Mutations in a nanobody against a DUF4279 domain protein

The target is a DUF4279 domain-containing protein from Planococcaceae.

Target sequence: MEQTSFYTYIKLAGNDDFPLNEVTARLQIEPTEAWRVGDKVRPNSPLERFYTCWLYKIGPVKSLDVDDVLVPLYERFHSKVDSINALKEQYDLSVRIVVVIEIENGEKPALTIAPTFSQFASSMGAEIDIDLYAYAYSEVSHD

Starting nanobody, numbered sequentially like the target rather than by an antibody scheme: QVQLQESGGGLVQAGGSLRLSCAASGNIFRFYTMGWYRQAPGKEREFVAAISIDGRPRYADSVKGRFTISRDNAKNTVYLQMNSLKPEDTAVYYCASDELGYWGQGTQVTVSS

Modelled complex:
């Protein structure tokens, strides 16, 4: 039976191209995903990326506690706020934090955004976006 | 999964205008960069325009100055205003999200000489 899961990511995005390697160097964090405008979304897809993006993802994690992904994200990035803000201004980037929730079998999680996390997001001008998916119940096998 | 629905296509004479709309079944435009592609018969799909979450547009060179992309987050809708249409703009136009990795069903635009 599938279980409810979370993942979260922080992304730095520019409408214009910008040097992804400089972001990595200044943050001292390797992105989990990165792409440049015009890159193919998948190897054989005609769909191309609309913008350049540096992205770091935590998860997915099977859990009913959102802190299982938010706390690790905070721990990784809380000391990088000044560097992120400098990059934002230099390259005219947007910064967003997205929490993706995949609810299975009606197992809904509690969602709490602690003051520490909301202050962290706010310090970078980052909205916290919740992208929520509620899936249909799985059929249970009976033997 | 969020569904994308294009509308506003049709037949128009060269020099004319059309406005395409893309509506979503979920609230995706607040969270994602959105764009338009087109595919003429016998050709590959090609990029037309994209608009960032913050409303910053980007255009293919072939449509700059003639096409305008915009978004209305309150209506969960993205628009493509197409002016000074040419026969080479004839294509099926697709609304797309690169981050979600999929397209709408498309709307036909036919520009007659």
């Amino acid at each position: 039976m599938e279980q409810t899961s979370f993942y979260t990511y922080i992304k730095l995005a520019g409408n214009d191209d910008f040097p992804l390697n400089e972001v990595t160097a200044r943050l001292q964090i390797e992105p989990t995903e990165a792409w440049r405008v015009g890159d193919k979304v998948r190897p054989n897809s005609p769909l191309e990326r609309f913008y350049t993006c540096w992205l770091y993802k935590i998860g997915p994690v099977k859990s009913l506690d959102v802190d299982d992904v938010l706390v690790p994200l905070y721990e990784r990035f809380h000391s990088k706020v000044d560097s992120i803000n400098a990059l934002k201004e230099q390259y005219d980037l947007s910064v967003r934090i997205v929490v993706v929730i995949e609810i299975e079998n009606g197992e809904k999680p509690a969602l709490t955004i602690a003051p520490t996390f909301s202050q962290f997001a706010s310090s970078m001008g980052a909205e916290i976006d919740i992208d929520l998916y509620a899936y249909a119940y799985s059929e249970v096998s009976h033997d | 999964q969020v569904q994308l629905q294009e509308s506003g296509g049709g037949l128009v004479q060269a020099g004319g205008s059309l406005r395409l709309s893309c509506a979503a079944s979920g609230n995706i435009f607040r969270f994602y960069t959105m764009g338009w592609y087109r595919q003429a018969p016998g050709k590959e799909r090609e990029f037309v325009a994209a608009i960032s979450i913050d409303g910053r547009p980007r255009y293919a060179d072939s449509v700059k100055g003639r096409f305008t992309i915009s978004r209305d987050n309150a209506k969960n809708t993205v628009y493509l205003q197409m002016n000074s249409l040419k026969p080479e703009d004839t294509a099926v136009y697709y609304c797309a999200s690169d981050e979600l990795g999929y397209w709408g069903q498309g709307t036909q635009v036919t520009v007659s000489s």

All structures described here, and all gains, losses and ties in binding, are computed rather than measured.

The first design carries Ala50Ser in the nanobody's CDR2, where the alanine rests against target Phe50. This variant is predicted to bind more tightly than the starting nanobody. Serine keeps the contact, and binder Asp54 gains a salt bridge to target Arg96. A small adjustment of the loop may be responsible, since no hydrogen bond from the serine to the target appears. This design becomes the reference, the best so far, on which further mutations are made.

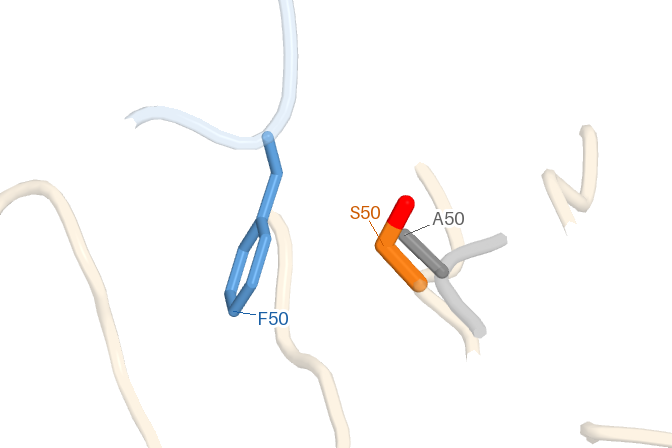
Ala50Ser beside target Phe50, with the old side chain in gray, the new one in orange and target residues in blue. Throughout, dashed lines are the polar contacts of just the one model drawn; the text goes by what most predictions agree on, which may be fewer bonds.

The next design combines Thr33Tyr in CDR1 with Arg56Lys in CDR2. The threonine packs against target Phe50 and Tyr51, while the arginine lies on target Asn15 and binds Asp92 through a salt bridge and a backbone hydrogen bond. Judged against the reference, the pair confers improved predicted binding. Tyrosine preserves the packing and adds a hydrogen bond to Asn15, and lysine keeps its predecessor's contacts except the hydrogen bond. The longer reach of tyrosine may help, but either mutation could account for the gain. Both enter the reference.

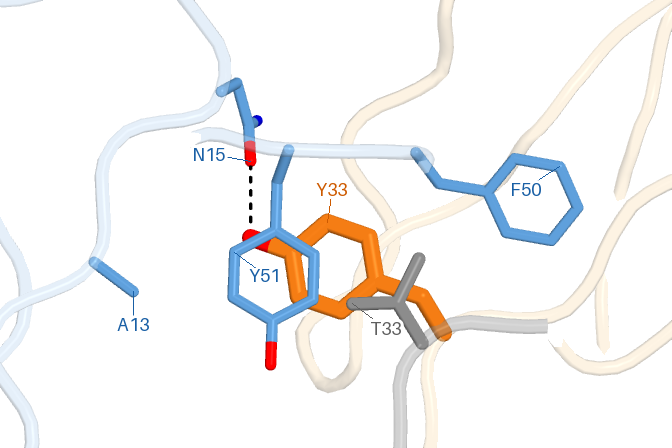
Thr33Tyr with target Ala13, Asn15, Phe50 and Tyr51.

Tyr33Thr and Ser50Ala restore two original residues. Both positions touch target Phe50, and the tyrosine also engages Tyr51 and Asn15. Should these reversions be adopted, the target is expected to be held far more weakly. The packing survives, but position 33 loses its hydrogen bond to Asn15, and a new one from binder Arg58 to that residue's backbone does not compensate. Only Lys56 now distinguishes the sequence from the start, so the lysine alone cannot sustain the earlier gains.

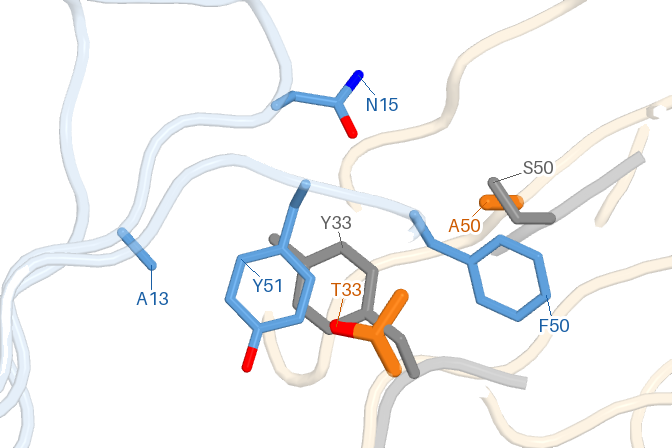
Tyr33Thr and Ser50Ala with target Ala13, Asn15, Phe50 and Tyr51.

In CDR3, Ser97Met is paired with Asp98Gln. The serine grazes target Leu47 and Phe50, while the aspartate packs against Arg49 and Phe50 and hydrogen-bonds to the Phe50 backbone. The modeled complex suggests that the pair greatly loosens binding. Methionine finds no lasting partner. Glutamine extends its contacts to target Val41, Leu47 and the Glu48 backbone, yet binder Gly101 loses its backbone hydrogen bond to target Arg42. The longer side chains may displace CDR3, and removing a negative charge near Arg49 may also be costly.

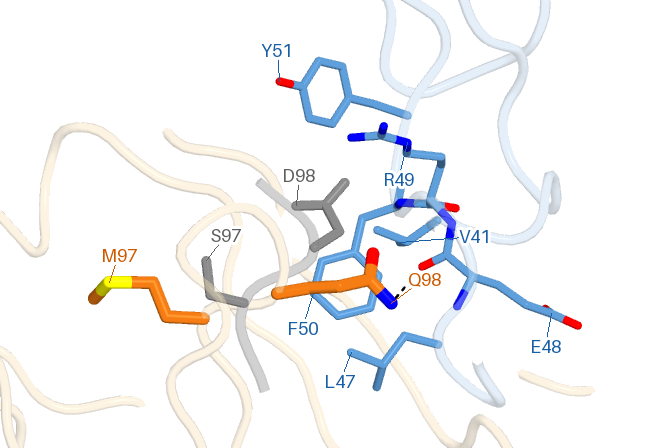
Asp98Gln and Ser97Met with target Val41, Leu47, Glu48, Arg49, Phe50 and Tyr51.

Gly35Asp alters a CDR1 residue that only brushes target Phe50. With this mutation applied, predicted binding is sharply reduced. The complex cannot be modeled with confidence, so no new contacts can be assigned. Plausibly, the glycine leaves room for the aromatic ring, whereas aspartate crowds it and buries a charge.

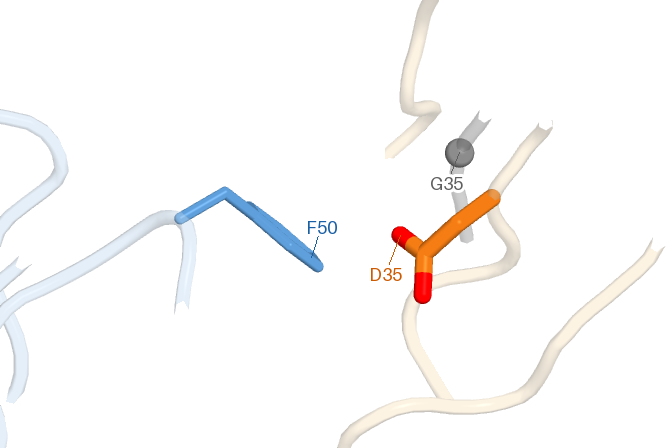
Gly35Asp beside target Phe50.

Tyr32Met in CDR1 comes with Ser97Phe in CDR3. The tyrosine makes glancing contact with target Asp131 and Tyr133, as the serine does with Leu47 and Phe50. Together the mutations markedly weaken predicted binding. Methionine settles against target Lys11, Ala13, Ser94 and Arg96, while phenylalanine has no stable partner. Binder Phe29 gains packing, but binder Phe31 leaves target Asp129 and Asp131, and binder Ile53 leaves Arg96. CDR1 seems to rearrange unfavorably, although either mutation could be the cause.

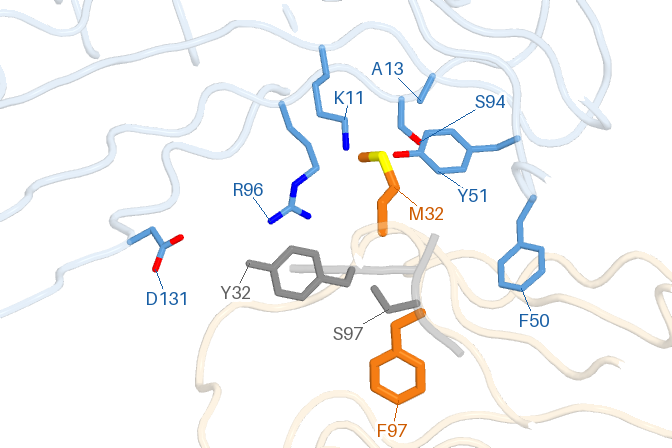
Tyr32Met and Ser97Phe with target Lys11, Ala13, Phe50, Tyr51, Ser94, Arg96 and Asp131.

Arg58Gln in CDR2 and Asp98Tyr in CDR3 replace two residues that hydrogen-bond to the backbone of target Phe50, the aspartate also packing against that residue and Arg49. This variant is computed to bind far less tightly than the reference. No reliable arrangement of the two proteins emerges. Disturbing both polar anchors on one target loop is a possible explanation, as is the bulk of the tyrosine.

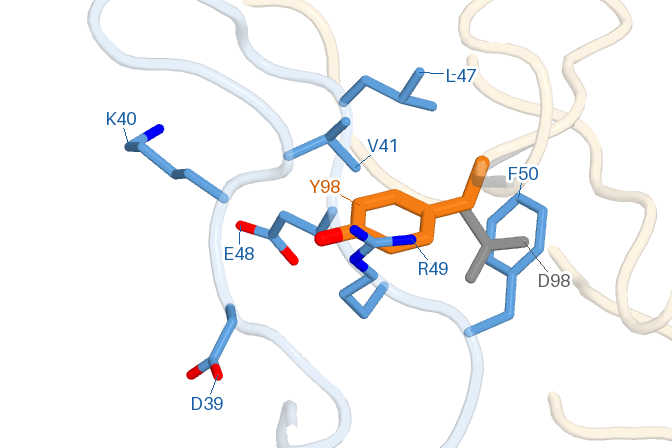
Asp98Tyr, with the variant superimposed on the reference pose, near target Val41, Leu47, Glu48, Arg49 and Phe50.

Ser50Thr changes a residue lying against target Phe50, and the accompanying Tyr102Ile changes a CDR3 residue that skims target Leu47. Relative to the reference, the pair confers essentially no change in predicted binding. Both contacts persist. Position 50 apparently has room for an extra methyl group, and position 102 is probably too peripheral to matter much. Neither mutation is kept.

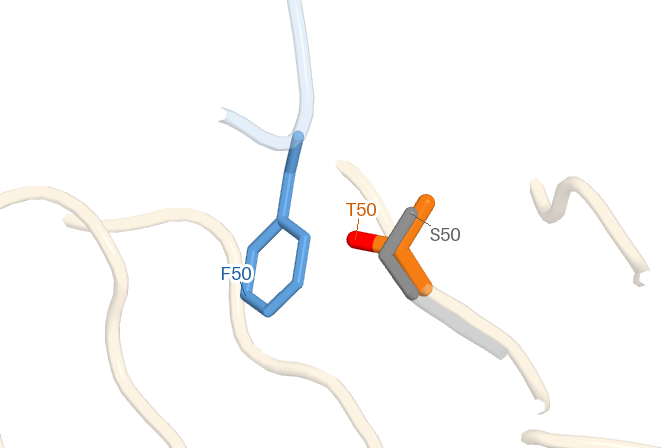
Ser50Thr beside target Phe50.

Ser50Arg and Ser52Phe both fall in CDR2, where the first serine packs against target Phe50 and the second lightly touches Asn15. If they are adopted, the target is predicted to be held much more weakly. Arginine hydrogen-bonds to the Phe50 backbone, and phenylalanine contacts target Asn15, Tyr51 and Ser94. However, binder Arg58 trades its bond to Phe50 for a salt bridge with target Asp16, and framework residues Arg45 and Phe47 lose their packing on target Pro46 and Phe50, respectively. The added bulk may lever the framework away.

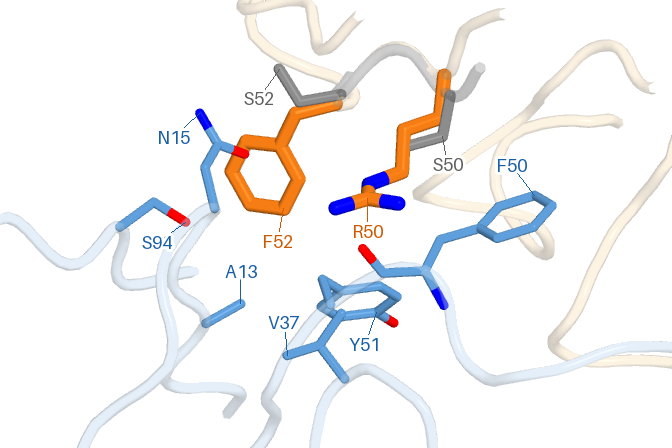
Ser50Arg and Ser52Phe with target Ala13, Asn15, Val37, Phe50, Tyr51 and Ser94.

Tyr32Ile acts alone on the CDR1 residue at the fringe of target Asp131 and Tyr133. The model suggests that it does not appreciably change binding. Isoleucine makes no consistent contact with the target, which implies that the tyrosine's slight contacts contribute little. The reference keeps Tyr32.

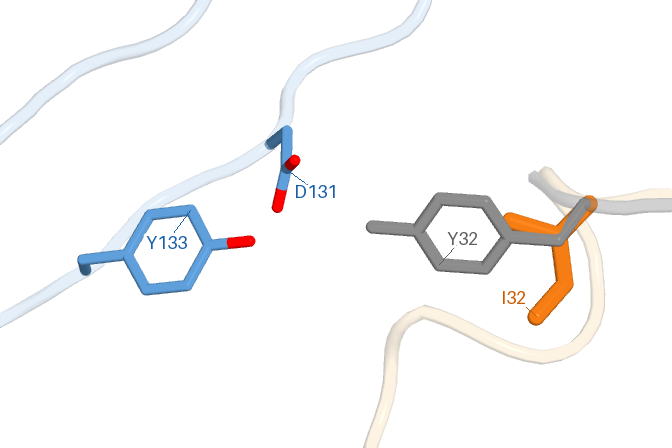
Tyr32Ile near target Asp131 and Tyr133.

Tyr33Thr is now paired with Gly101Pro in CDR3. The tyrosine contacts target Asn15, Phe50 and Tyr51, and the glycine backbone hydrogen-bonds to target Arg42. With both mutations applied, binding is expected to be reduced. Threonine retains the aromatic contacts, but the hydrogen bonds to Asn15 and Arg42 disappear, and new contacts from binder Phe31 and Asp98 do not offset the change. Proline restricts the backbone and may reshape CDR3, though its share of the loss is unknown.

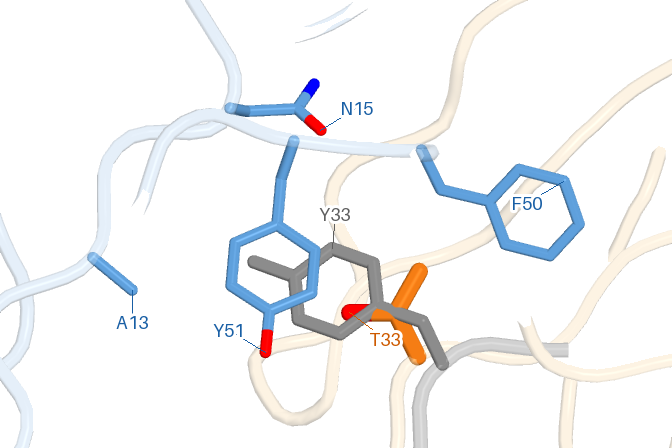
Tyr33Thr with target Ala13, Asn15, Phe50 and Tyr51.

Tyr33Ala, by itself, removes the ring that packs against target Phe50 and Tyr51 and the hydroxyl that can bond to Asn15. It leaves predicted binding about unchanged. Alanine still touches both aromatic residues but cannot make the hydrogen bond. That bond therefore seems dispensable, and its loss is unlikely to explain the results for the two Tyr33Thr designs. Tyr33 stays in the reference.

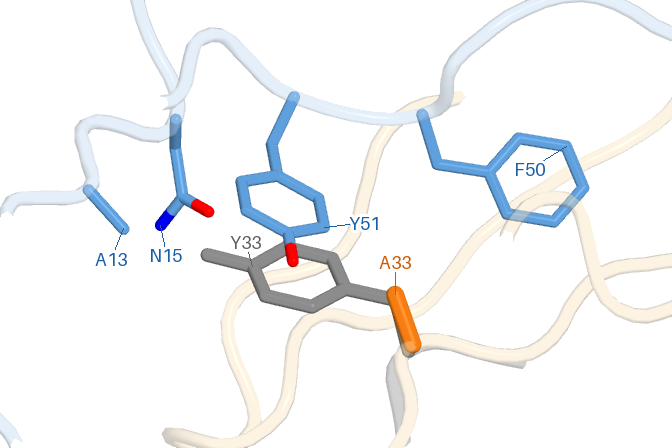
Tyr33Ala with target Ala13, Asn15, Phe50 and Tyr51.

Glu99Asp shortens a CDR3 side chain that forms a salt bridge with target Lys11, packs against Trp35 and Tyr51, and hydrogen-bonds to Tyr51. The variant is predicted to bind about as tightly as the reference. Aspartate keeps the Tyr51 interactions but loses Lys11 and Trp35. Meanwhile, binder Asp98 gains packing on Tyr51 and a backbone hydrogen bond to target Arg49, which may balance the loss. Glutamate is retained.

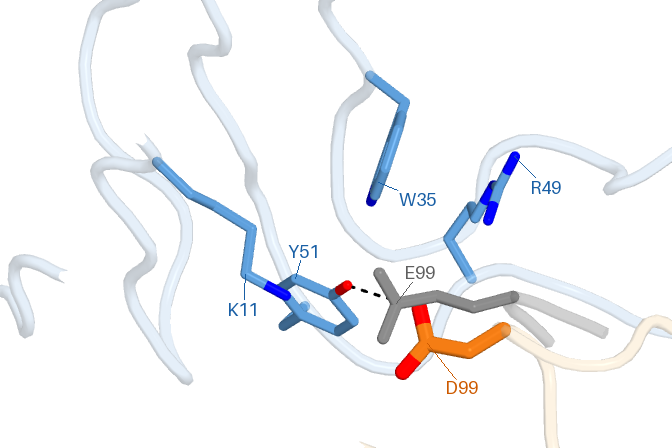
Glu99Asp with target Lys11, Trp35, Arg49 and Tyr51.

Asp98Ile and Gly101Ala alter the CDR3 residues that engage target Arg49 and Phe50, and target Arg42, respectively. Compared with the reference, they confer greatly diminished binding in the calculation. The placement of the nanobody is too uncertain for contacts to be described. Isoleucine has neither a charge nor a side-chain hydrogen-bonding group, and alanine allows fewer backbone shapes than glycine, so either could unsettle the loop.

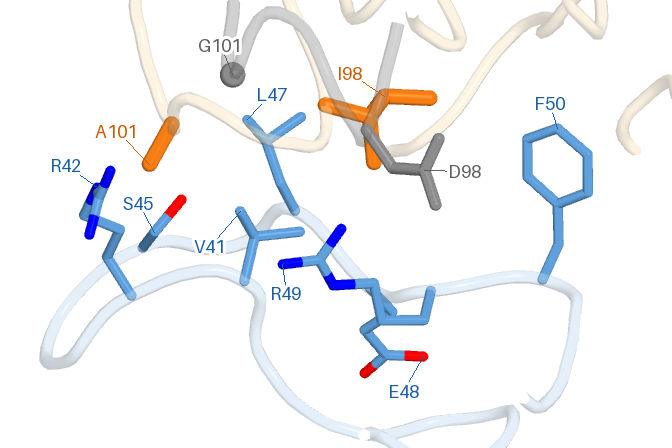
Asp98Ile and Gly101Ala with target Val41, Arg42, Ser45, Leu47, Glu48, Arg49 and Phe50.

Tyr33His accompanies Arg58Tyr. The existing tyrosine meets target Asn15, Phe50 and Tyr51, and the arginine hydrogen-bonds to the Phe50 backbone. Should the pair be adopted, the target is expected to be held more weakly. Histidine keeps the packing without the bond to Asn15, the new Tyr58 simply rests on Asn15, and binder Arg45 loses contact with target Pro46. Since alanine is tolerated at position 33, losing the basic residue at 58 is a plausible cause, though it is not tested alone.

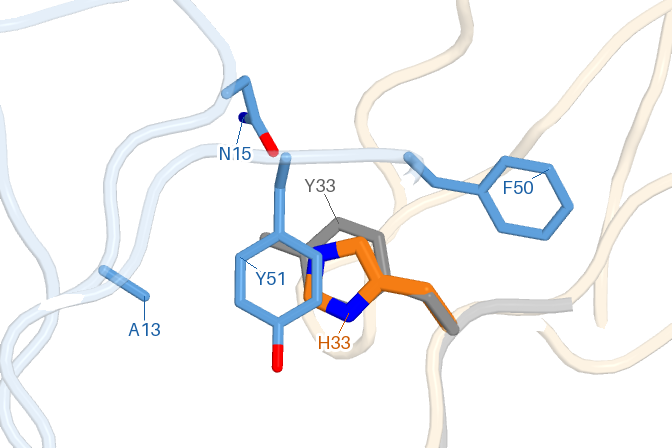
Tyr33His with target Ala13, Asn15, Phe50 and Tyr51.

Ile28Arg changes a CDR1 residue with no regular target contact, while Arg58Lys changes the CDR2 residue bonded to the backbone of target Phe50. The modeled complex suggests that the pair tightens binding. Arg28 forms salt bridges with target Asp129 and Asp131, despite lying near the like charge of Arg96. Lys58 turns to target Asp16 for a salt bridge and hydrogen-bonds to the Asn15 backbone. Pairing charges at two separate acidic sites probably outweighs the packing lost by binder Phe31 on Asp131 and binder Ile53 on Arg96, though the two contributions cannot be separated. Both mutations join the reference.

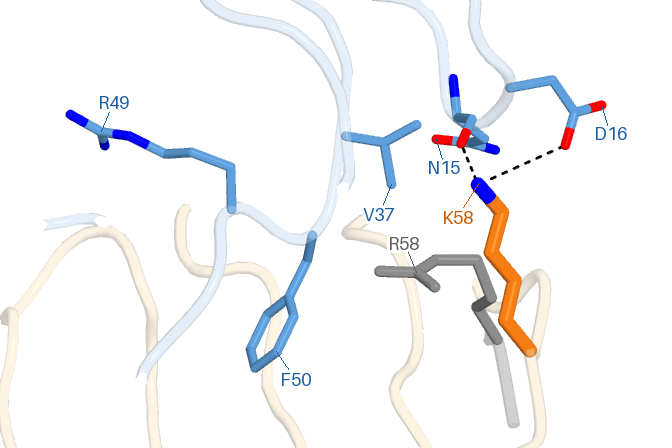
Arg58Lys with target Asn15, Asp16, Val37, Arg49 and Phe50.

Met34Val and Gly35Ser replace adjacent CDR1 residues, each in marginal contact with target Phe50. With these applied, predicted binding is greatly reduced. Valine has no steady partner on the target, while serine packs against Phe50. Binder Ile53 regains target Arg96, but binder Arg28 loses its bridge to Asp129, and framework Tyr37 loses its hydrogen bond to the target's Glu48 backbone. As with Gly35Asp, a side chain at 35 may crowd Phe50, although valine could also disturb the nanobody's core.

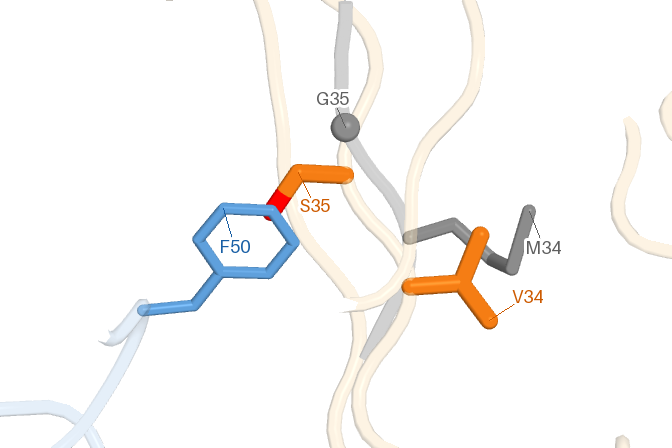
Gly35Ser and Met34Val beside target Phe50.

Asp98Phe is a single mutation of the CDR3 residue that now packs against target Arg49, Phe50 and Tyr51 and hydrogen-bonds to the Phe50 backbone. It severely weakens predicted binding. Phenylalanine adds contacts with target Trp35 and Leu47 but cannot form that bond. Binder Lys58, Glu99 and Gly101 also lose their polar links to the target's Asn15 backbone, Lys11 and Arg42, respectively. The site appears to need a short, acidic side chain more than extra hydrophobic surface, consistent with the designs containing Gln, Tyr or Ile here.

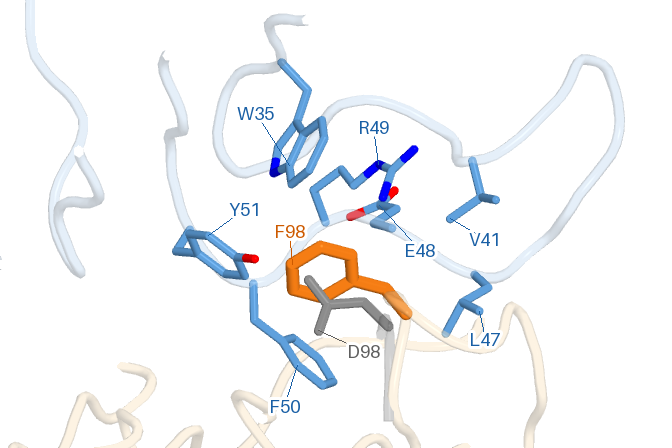
Asp98Phe with target Trp35, Val41, Leu47, Glu48, Arg49, Phe50 and Tyr51.

The best design overall carries Ile28Arg, Thr33Tyr, Ala50Ser, Arg56Lys and Arg58Lys. Its interface is modeled with confidence, and it is predicted to bind far better than the starting nanobody.

Final sequence: QVQLQESGGGLVQAGGSLRLSCAASGNRFRFYYMGWYRQAPGKEREFVASISIDGKPKYADSVKGRFTISRDNAKNTVYLQMNSLKPEDTAVYYCASDELGYWGQGTQVTVSS

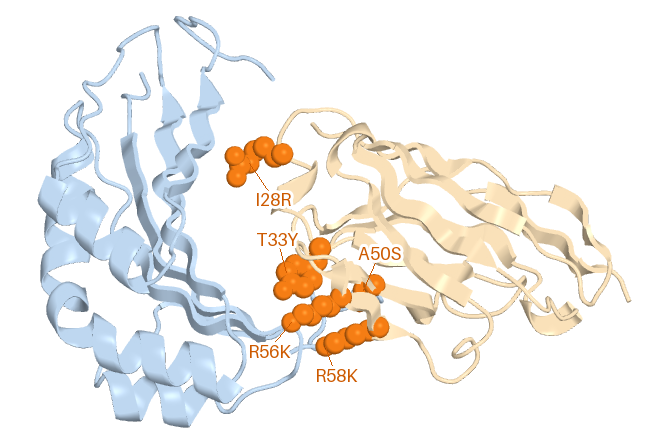
The final complex, with the target in pale blue, the nanobody in pale orange and the side chains that differ from the start as orange spheres.

The predictions favor a binder that encloses the target loop running from Pro46 to Tyr51, especially Phe50. The aromatic framework residues Tyr37, Phe47 and Trp103 supply packing, though none is varied here. Around Phe50, the binder does best with glycine at 35 and a small hydroxyl-bearing residue at 50, while either tyrosine or alanine serves at 33. In CDR3, the preferred residues are aspartate at 98 for the Phe50 backbone, either acidic residue at 99 for Tyr51, and glycine at 101 for target Arg42.

Farther out, the predictions favor basic side chains facing the target's acids: Arg28 toward Asp129 and Asp131, Arg30 toward Glu127, Lys56 toward Asp92 and Lys58 toward Asp16. They disfavor replacing binder Asp98 or Gly35 and, on the evidence of paired mutations only, changing Gly101 or adding bulk at 50, 52 or 97. Larger residues at several of these positions make new contacts of their own, but apparently at the expense of those that hold the rest of the interface together.